The target is the PknH-like extracellular domain-containing protein from Mycobacterium.

Target sequence: MASEPGDNNDHWVNQAVVSFPSAAKASSFVETTAGKWKNCAGKTVTVTNKSKTYRWTFAQVVGSPPRITMLETQEGAEGWECQRAMSVANNVIVDINSCGYHITDQGGALVDKIHKETKY

Starting minibinder: LFSVKFVFIFNWRRHTVKVTAEYDPDDGRFKATLSIGPGSSSSDEKKHEKKDDDGNEVEVEPDGNRIRVKFRLKDPNDDDDDNVLILEYDDLL

None of these binders has been made or tested, so every structure and binding effect is a prediction.

We begin with K31->R + I86->V + Y89->R in the binder. K31 rests on target V18, the backbone of I86 hydrogen-bonds to target T118, and Y89 lies against target V13. The design is predicted to bind about as well as the start, which remains the baseline. Both arginines keep the old packing, probably through their hydrocarbon stems, while V86 only grazes T118.

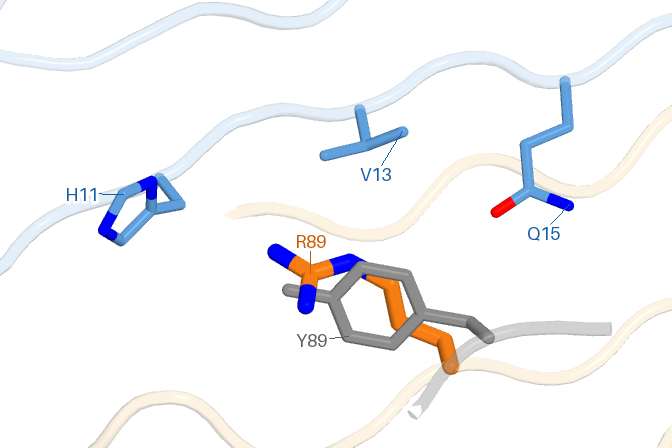
Y89->R near target H11, V13 and Q15, with the old side chain gray, the new one orange and target residues blue. These views use one predicted model apiece and draw its polar contacts as dashes; the text goes by what most predictions agree on, which may be fewer bonds.

Next comes F30->H + S35->T, in binder strand 3. F30 pairs backbone to backbone with target S19, and S35 hydrogen-bonds to target N14. This design is predicted to bind better and becomes the baseline. Both bonds survive, and T35 also packs against target W12. Threonine's extra methyl group and liking for strands may help, though H30 could share the credit.

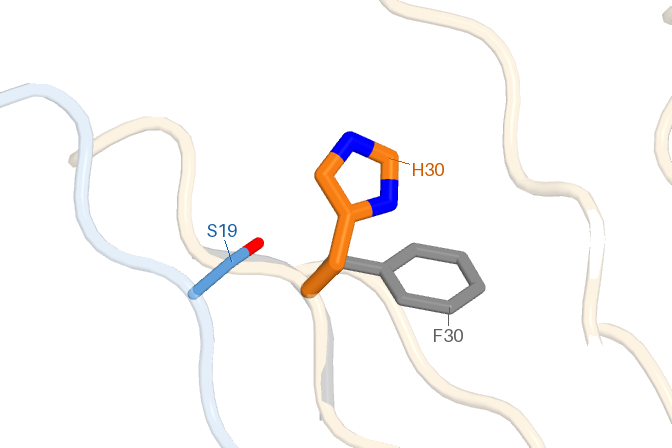
F30->H beside target S19.

Now take P38->I + I86->L + E88->R. P38 and I86 only brush the target, while E88 bonds through its backbone to target Q15 and forms a salt bridge with K113, close to the negative E117. Predicted binding is worse. I38 and L86 remain marginal. R88 bridges to E117 but puts a positive charge beside K113, perhaps a poor trade.

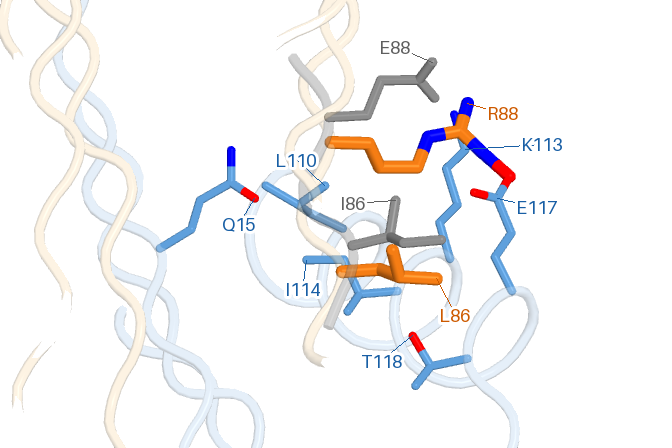
E88->R and I86->L near target Q15, K113, I114, E117 and T118.

V84->I + L87->M changes binder strand 7, where V84 skims target T118 and K119 and L87 sits against target Q15, V17 and I114. Predicted binding is essentially unchanged, so the baseline stays. I84 is still peripheral, and M87 keeps Q15 and V17 but loses I114. A flexible hydrophobic chain seems a workable substitute for leucine.

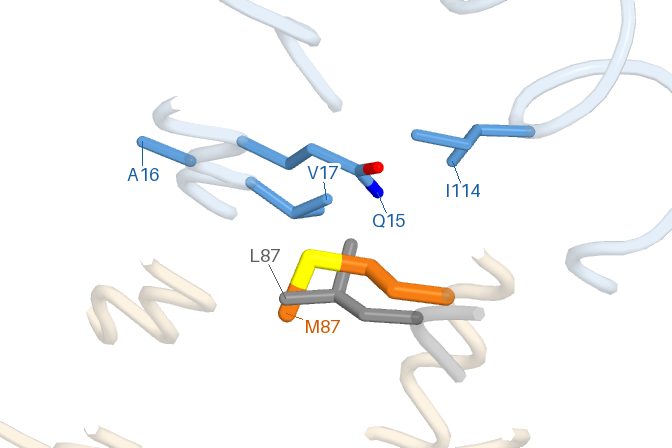
L87->M among target Q15, A16, V17 and I114.

In R29->I + D78->R, the old R29 lies on target V18 and F20, while D78, in a loop, has no lasting contact. The pair is predicted to bind better, and we carry both forward. I29 keeps F20, binder I86 settles against target E117, and R78 finds no steady partner. A compact hydrophobic residue plausibly suits the F20 ring, but the two effects cannot be separated.

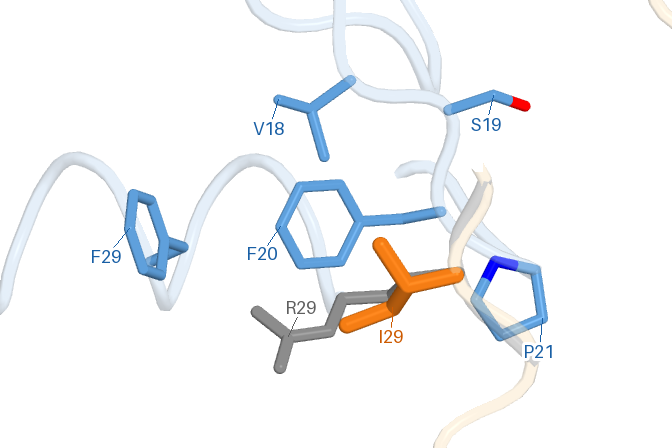
R29->I near target V18, S19, F20, P21 and F29.

With D82->F + I86->S, we replace an aspartate that has no stable contact and the isoleucine lying on target E117. The design is predicted to bind much worse. Neither new residue engages the target, the binder shifts, and binder L34, L87 and E88 lose contacts with target Q15. Serine favors strands less than isoleucine does, which may unsettle strand 7.

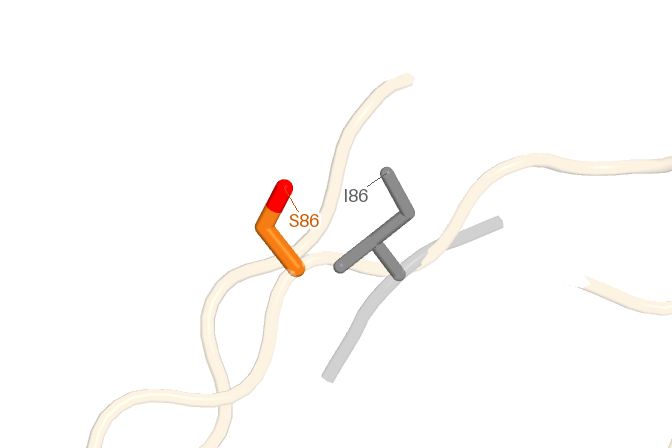
I86->S, with the old binder overlaid on the new pose and no target residue near enough to draw.

Consider H15->A + E88->L. Binder H15 leans on target H11, and E88 bonds by its backbone to target Q15, with E117 nearby. Here the predicted binding is far worse. A15 loses H11, while L88 keeps the backbone bond and packs on target I114 and E117, and binder L87 loses I114. The added packing apparently fails to offset the losses.

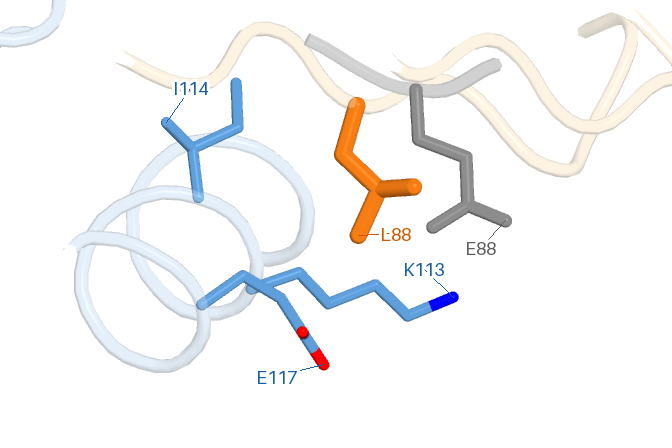
E88->L near target K113, I114 and E117.

G37->S + L87->I alters a glycine that grazes target H11 and W12, and the leucine against target Q15, V17 and I114. It is predicted to bind worse. S37 remains at the margin, and I87 keeps only V17. Isoleucine branches nearer the backbone, so its shape may fit this site less well.

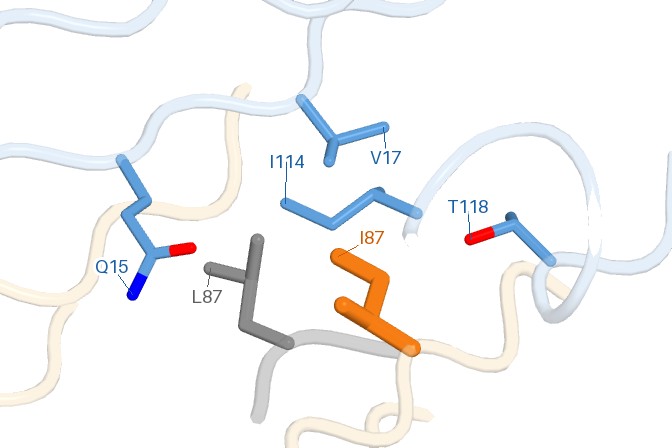
L87->I among target Q15, V17, I114 and T118.

We turn to K31->Q + Y89->F. K31 lies on target V18, and in this baseline Y89 both packs on target V13 and hydrogen-bonds to H11. The result is predicted to bind worse. Both new residues keep their packing, but phenylalanine has no hydroxyl and the H11 bond disappears. That may contribute, as may binder I86 leaving target E117.

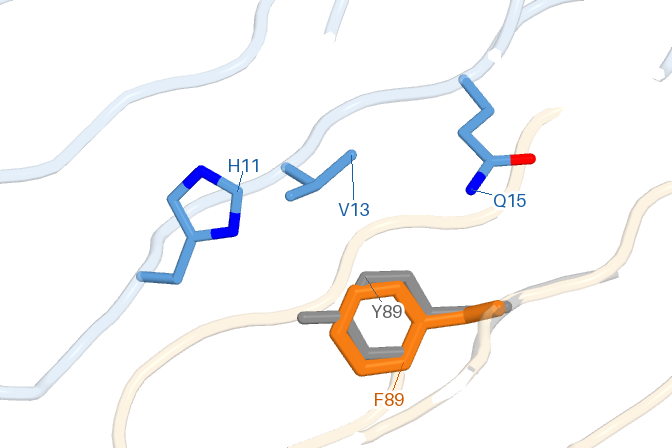
Y89->F near target H11, V13 and Q15.

L87->Q + Y89->F pairs that tyrosine substitution with a change to the leucine on target Q15, V17 and I114. Predicted binding becomes much worse. The bond to target H11 is again missing, and Q87 holds only I114. Since the drop exceeds the previous one, a polar amide probably sits poorly between the target's valine and isoleucine.

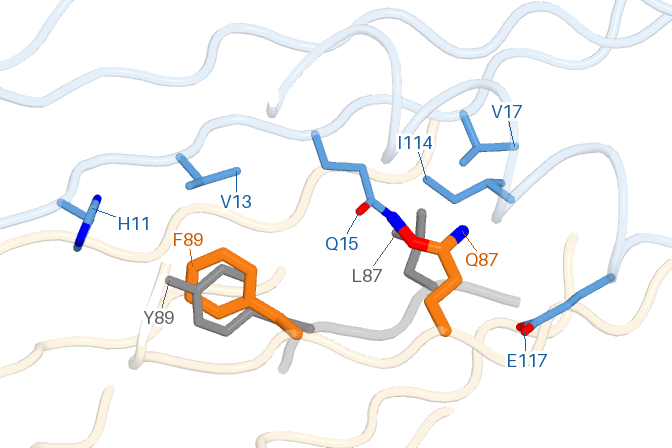
L87->Q and Y89->F near target H11, V13, Q15, V17 and I114.

In D27->L + T35->S, the loop residue D27 lightly touches target P21, while T35 packs on target W12 and bonds to N14. This one is predicted to bind worse. L27 stays peripheral, and S35 keeps N14 but loses W12. That mirrors the earlier gain and suggests the methyl group matters, although binder I86 and L87 also lose packing.

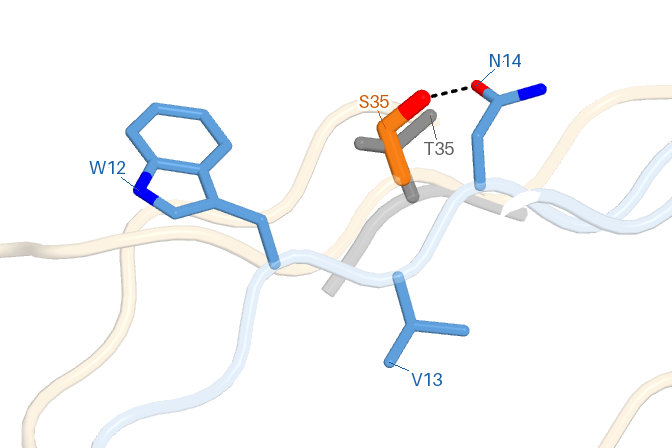
T35->S beside target W12, V13 and N14.

I29->R + H30->F restores two starting residues, replacing the isoleucine on target F20 and the histidine paired with target S19. The reversal is predicted to bind worse. R29 regains target V18, F30 keeps the backbone pairing, and binder I86 leaves target E117. So at least one of I29 and H30 seems useful, though the contacts do not clearly show why.

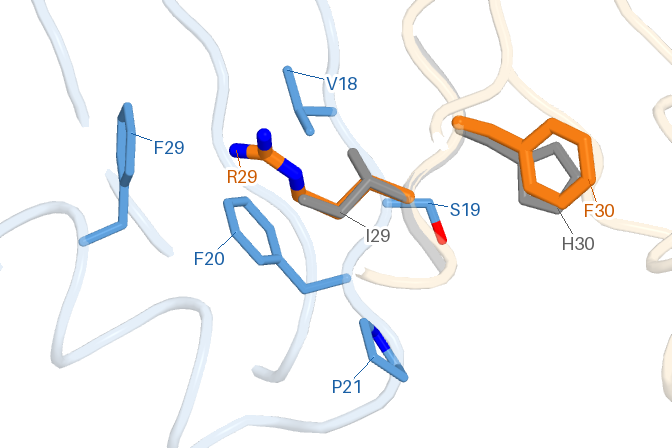
I29->R and H30->F near target V18, S19, F20 and P21.

Next is G39->L + L85->K, where G39 is a loop residue with no regular partner and L85 rests on target V17. The prediction is for worse binding. L39 contacts nothing steadily, and K85 still lies on V17. A charge may be unwelcome on this hydrophobic patch, or the loop may need glycine's flexibility.

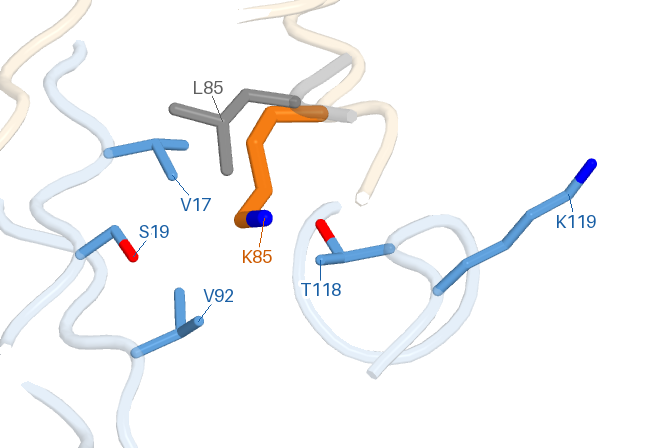
L85->K near target V17, S19, V92, T118 and K119.

S41->A + E88->D changes a loop serine without steady contacts and the glutamate whose backbone bonds to target Q15. The design is predicted to bind far worse. A41 stays free, D88 loses that bond and only grazes target K113, and the binder moves, shedding packing on target Q15, V17 and E117. Aspartate is shorter and a poor strand former, so charge alone is probably not enough.

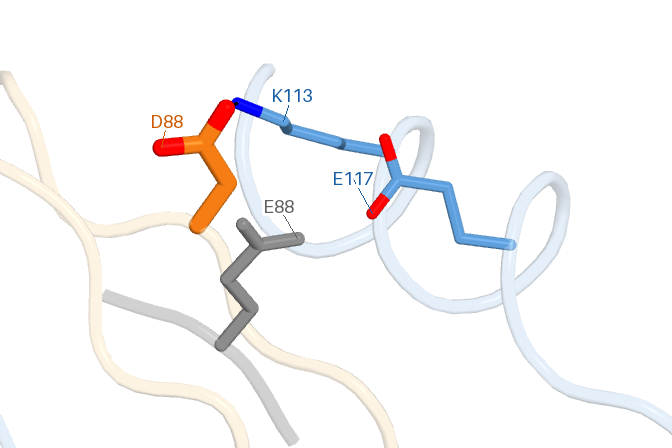
E88->D near target K113 and E117.

Now we have I29->M + K31->F + S41->V. I29 sits on target F20, K31 sits on target V18, and S41 has no settled partner. Again, predicted binding is much worse. The pose changes, and none of the new residues holds a contact. This end of strand 3 may need particular shapes, beyond hydrophobicity, but no single substitution can be blamed.

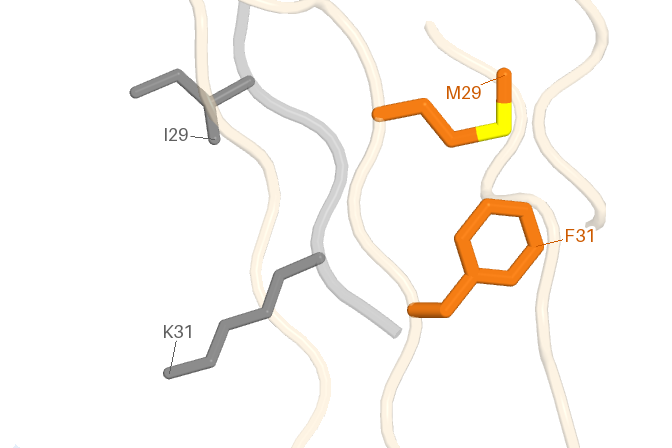
I29->M and K31->F, with the old binder overlaid on the new pose and no target residue near enough to draw.

In R14->G + I36->V + L85->F, binder R14 has no lasting contact, I36 pairs its backbone with target V13, and L85 touches target V17. This design is predicted to bind better and becomes the baseline. G14 stays free and V36 keeps the pairing, while F85 reaches across target V17, S19, V92, T118 and Y120. Binder R78 also bonds to the backbone of target P21. The ring filling a broad, partly hydrophobic site is the likeliest reason, even though binder L34, I86 and L87 give up some packing.

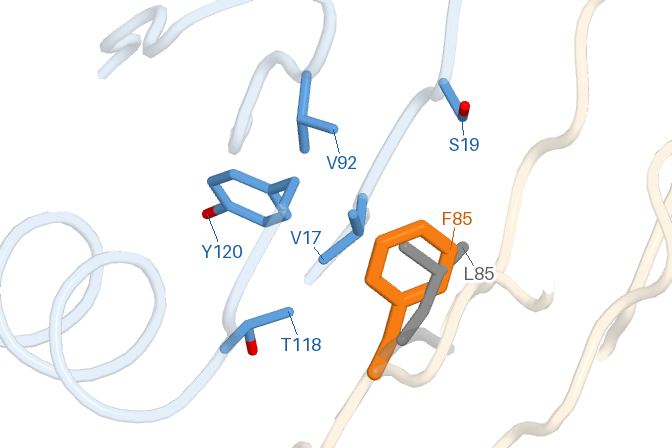
L85->F among target V17, S19, V92, T118 and Y120.

K31->R + L34->R + F85->I replaces the lysine on target V18, the leucine paired with target Q15, and that broadly packed ring. It is predicted to bind worse. R31 keeps V18 and R34 adds a hydrogen bond to Q15, but I85 touches only V17, and binder R78 releases target P21. Isoleucine is probably too small to span the site.

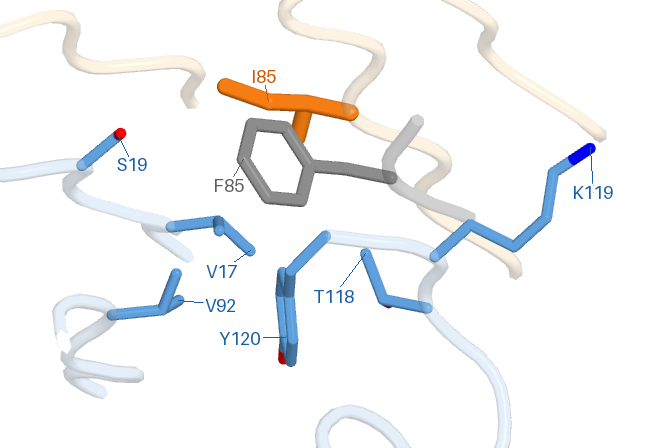
F85->I near target V17, S19, V92, T118 and Y120.

Then comes I29->D + L87->T, with I29 on target F20 and L87 now on target Q15 and I114. Predicted binding turns out far worse. D29 still meets F20, and T87 bonds to Q15 and keeps I114, but binder F85 loses target Y120 and R78 loses P21. Polar groups likely make poor neighbors for F20 and I114, despite the new bond.

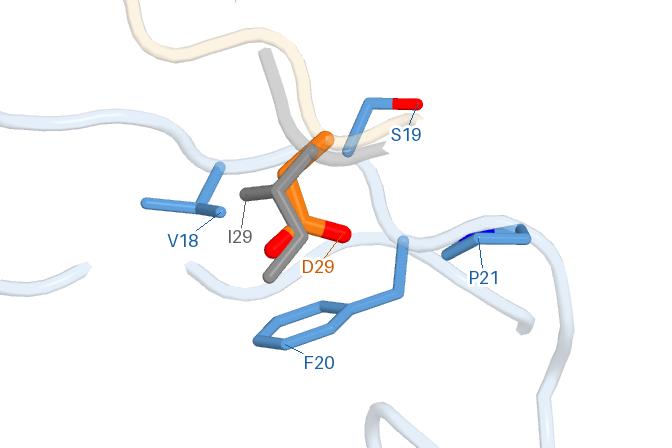
I29->D near target V18, S19, F20 and P21.

In K31->L + E88->L, the old K31 rests on target V18, and E88 has its backbone bond to target Q15 and a salt bridge to K113. The design is predicted to bind worse. L31 merely skims V18, while L88 keeps the backbone bond and packs on target K113 and E117. With the salt bridge gone and binder R66 now near K113, the charge balance may suffer.

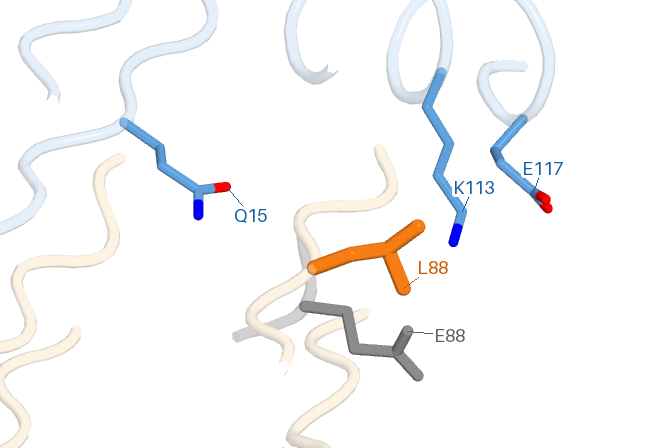
E88->L near target Q15, K113 and E117.

The best design, predicted to bind far better than the start, carries R14->G + R29->I + F30->H + S35->T + I36->V + D78->R + L85->F.

Final sequence: LFSVKFVFIFNWRGHTVKVTAEYDPDDGIHKATLTVGPGSSSSDEKKHEKKDDDGNEVEVEPDGNRIRVKFRLKDPNRDDDDNVFILEYDDLL

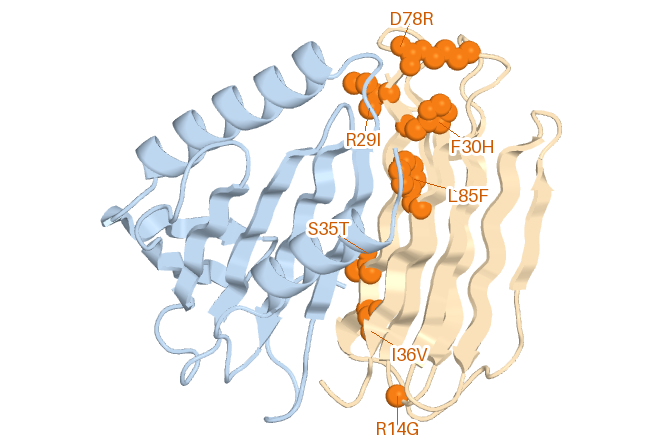
The final complex, with the target pale blue, the binder pale orange and side chains that differ from the start as orange spheres.

So what does this target want? The predictions favor a binder strand running along the target's own, with the backbones of binder positions 30, 32, 34 and 36 paired to target S19, V17, Q15 and V13. On that strand, they favor isoleucine at 29 against target F20, a long chain such as lysine at 31 over V18, and threonine at 35 to meet both W12 and N14.

On binder strand 7, they favor phenylalanine at 85 for the site around target V17, V92 and Y120, and leucine, or perhaps methionine, at 87 near Q15 and I114. Glutamate suits 88, bonding to Q15 and facing K113, and tyrosine suits 89 on V13, although arginine is tolerated there in the starting design.

The predictions disfavor aspartate at 29, lysine or isoleucine at 85, polar residues at 87, and each replacement tried for E88. Because the substitutions come in groups, all these preferences are inferences.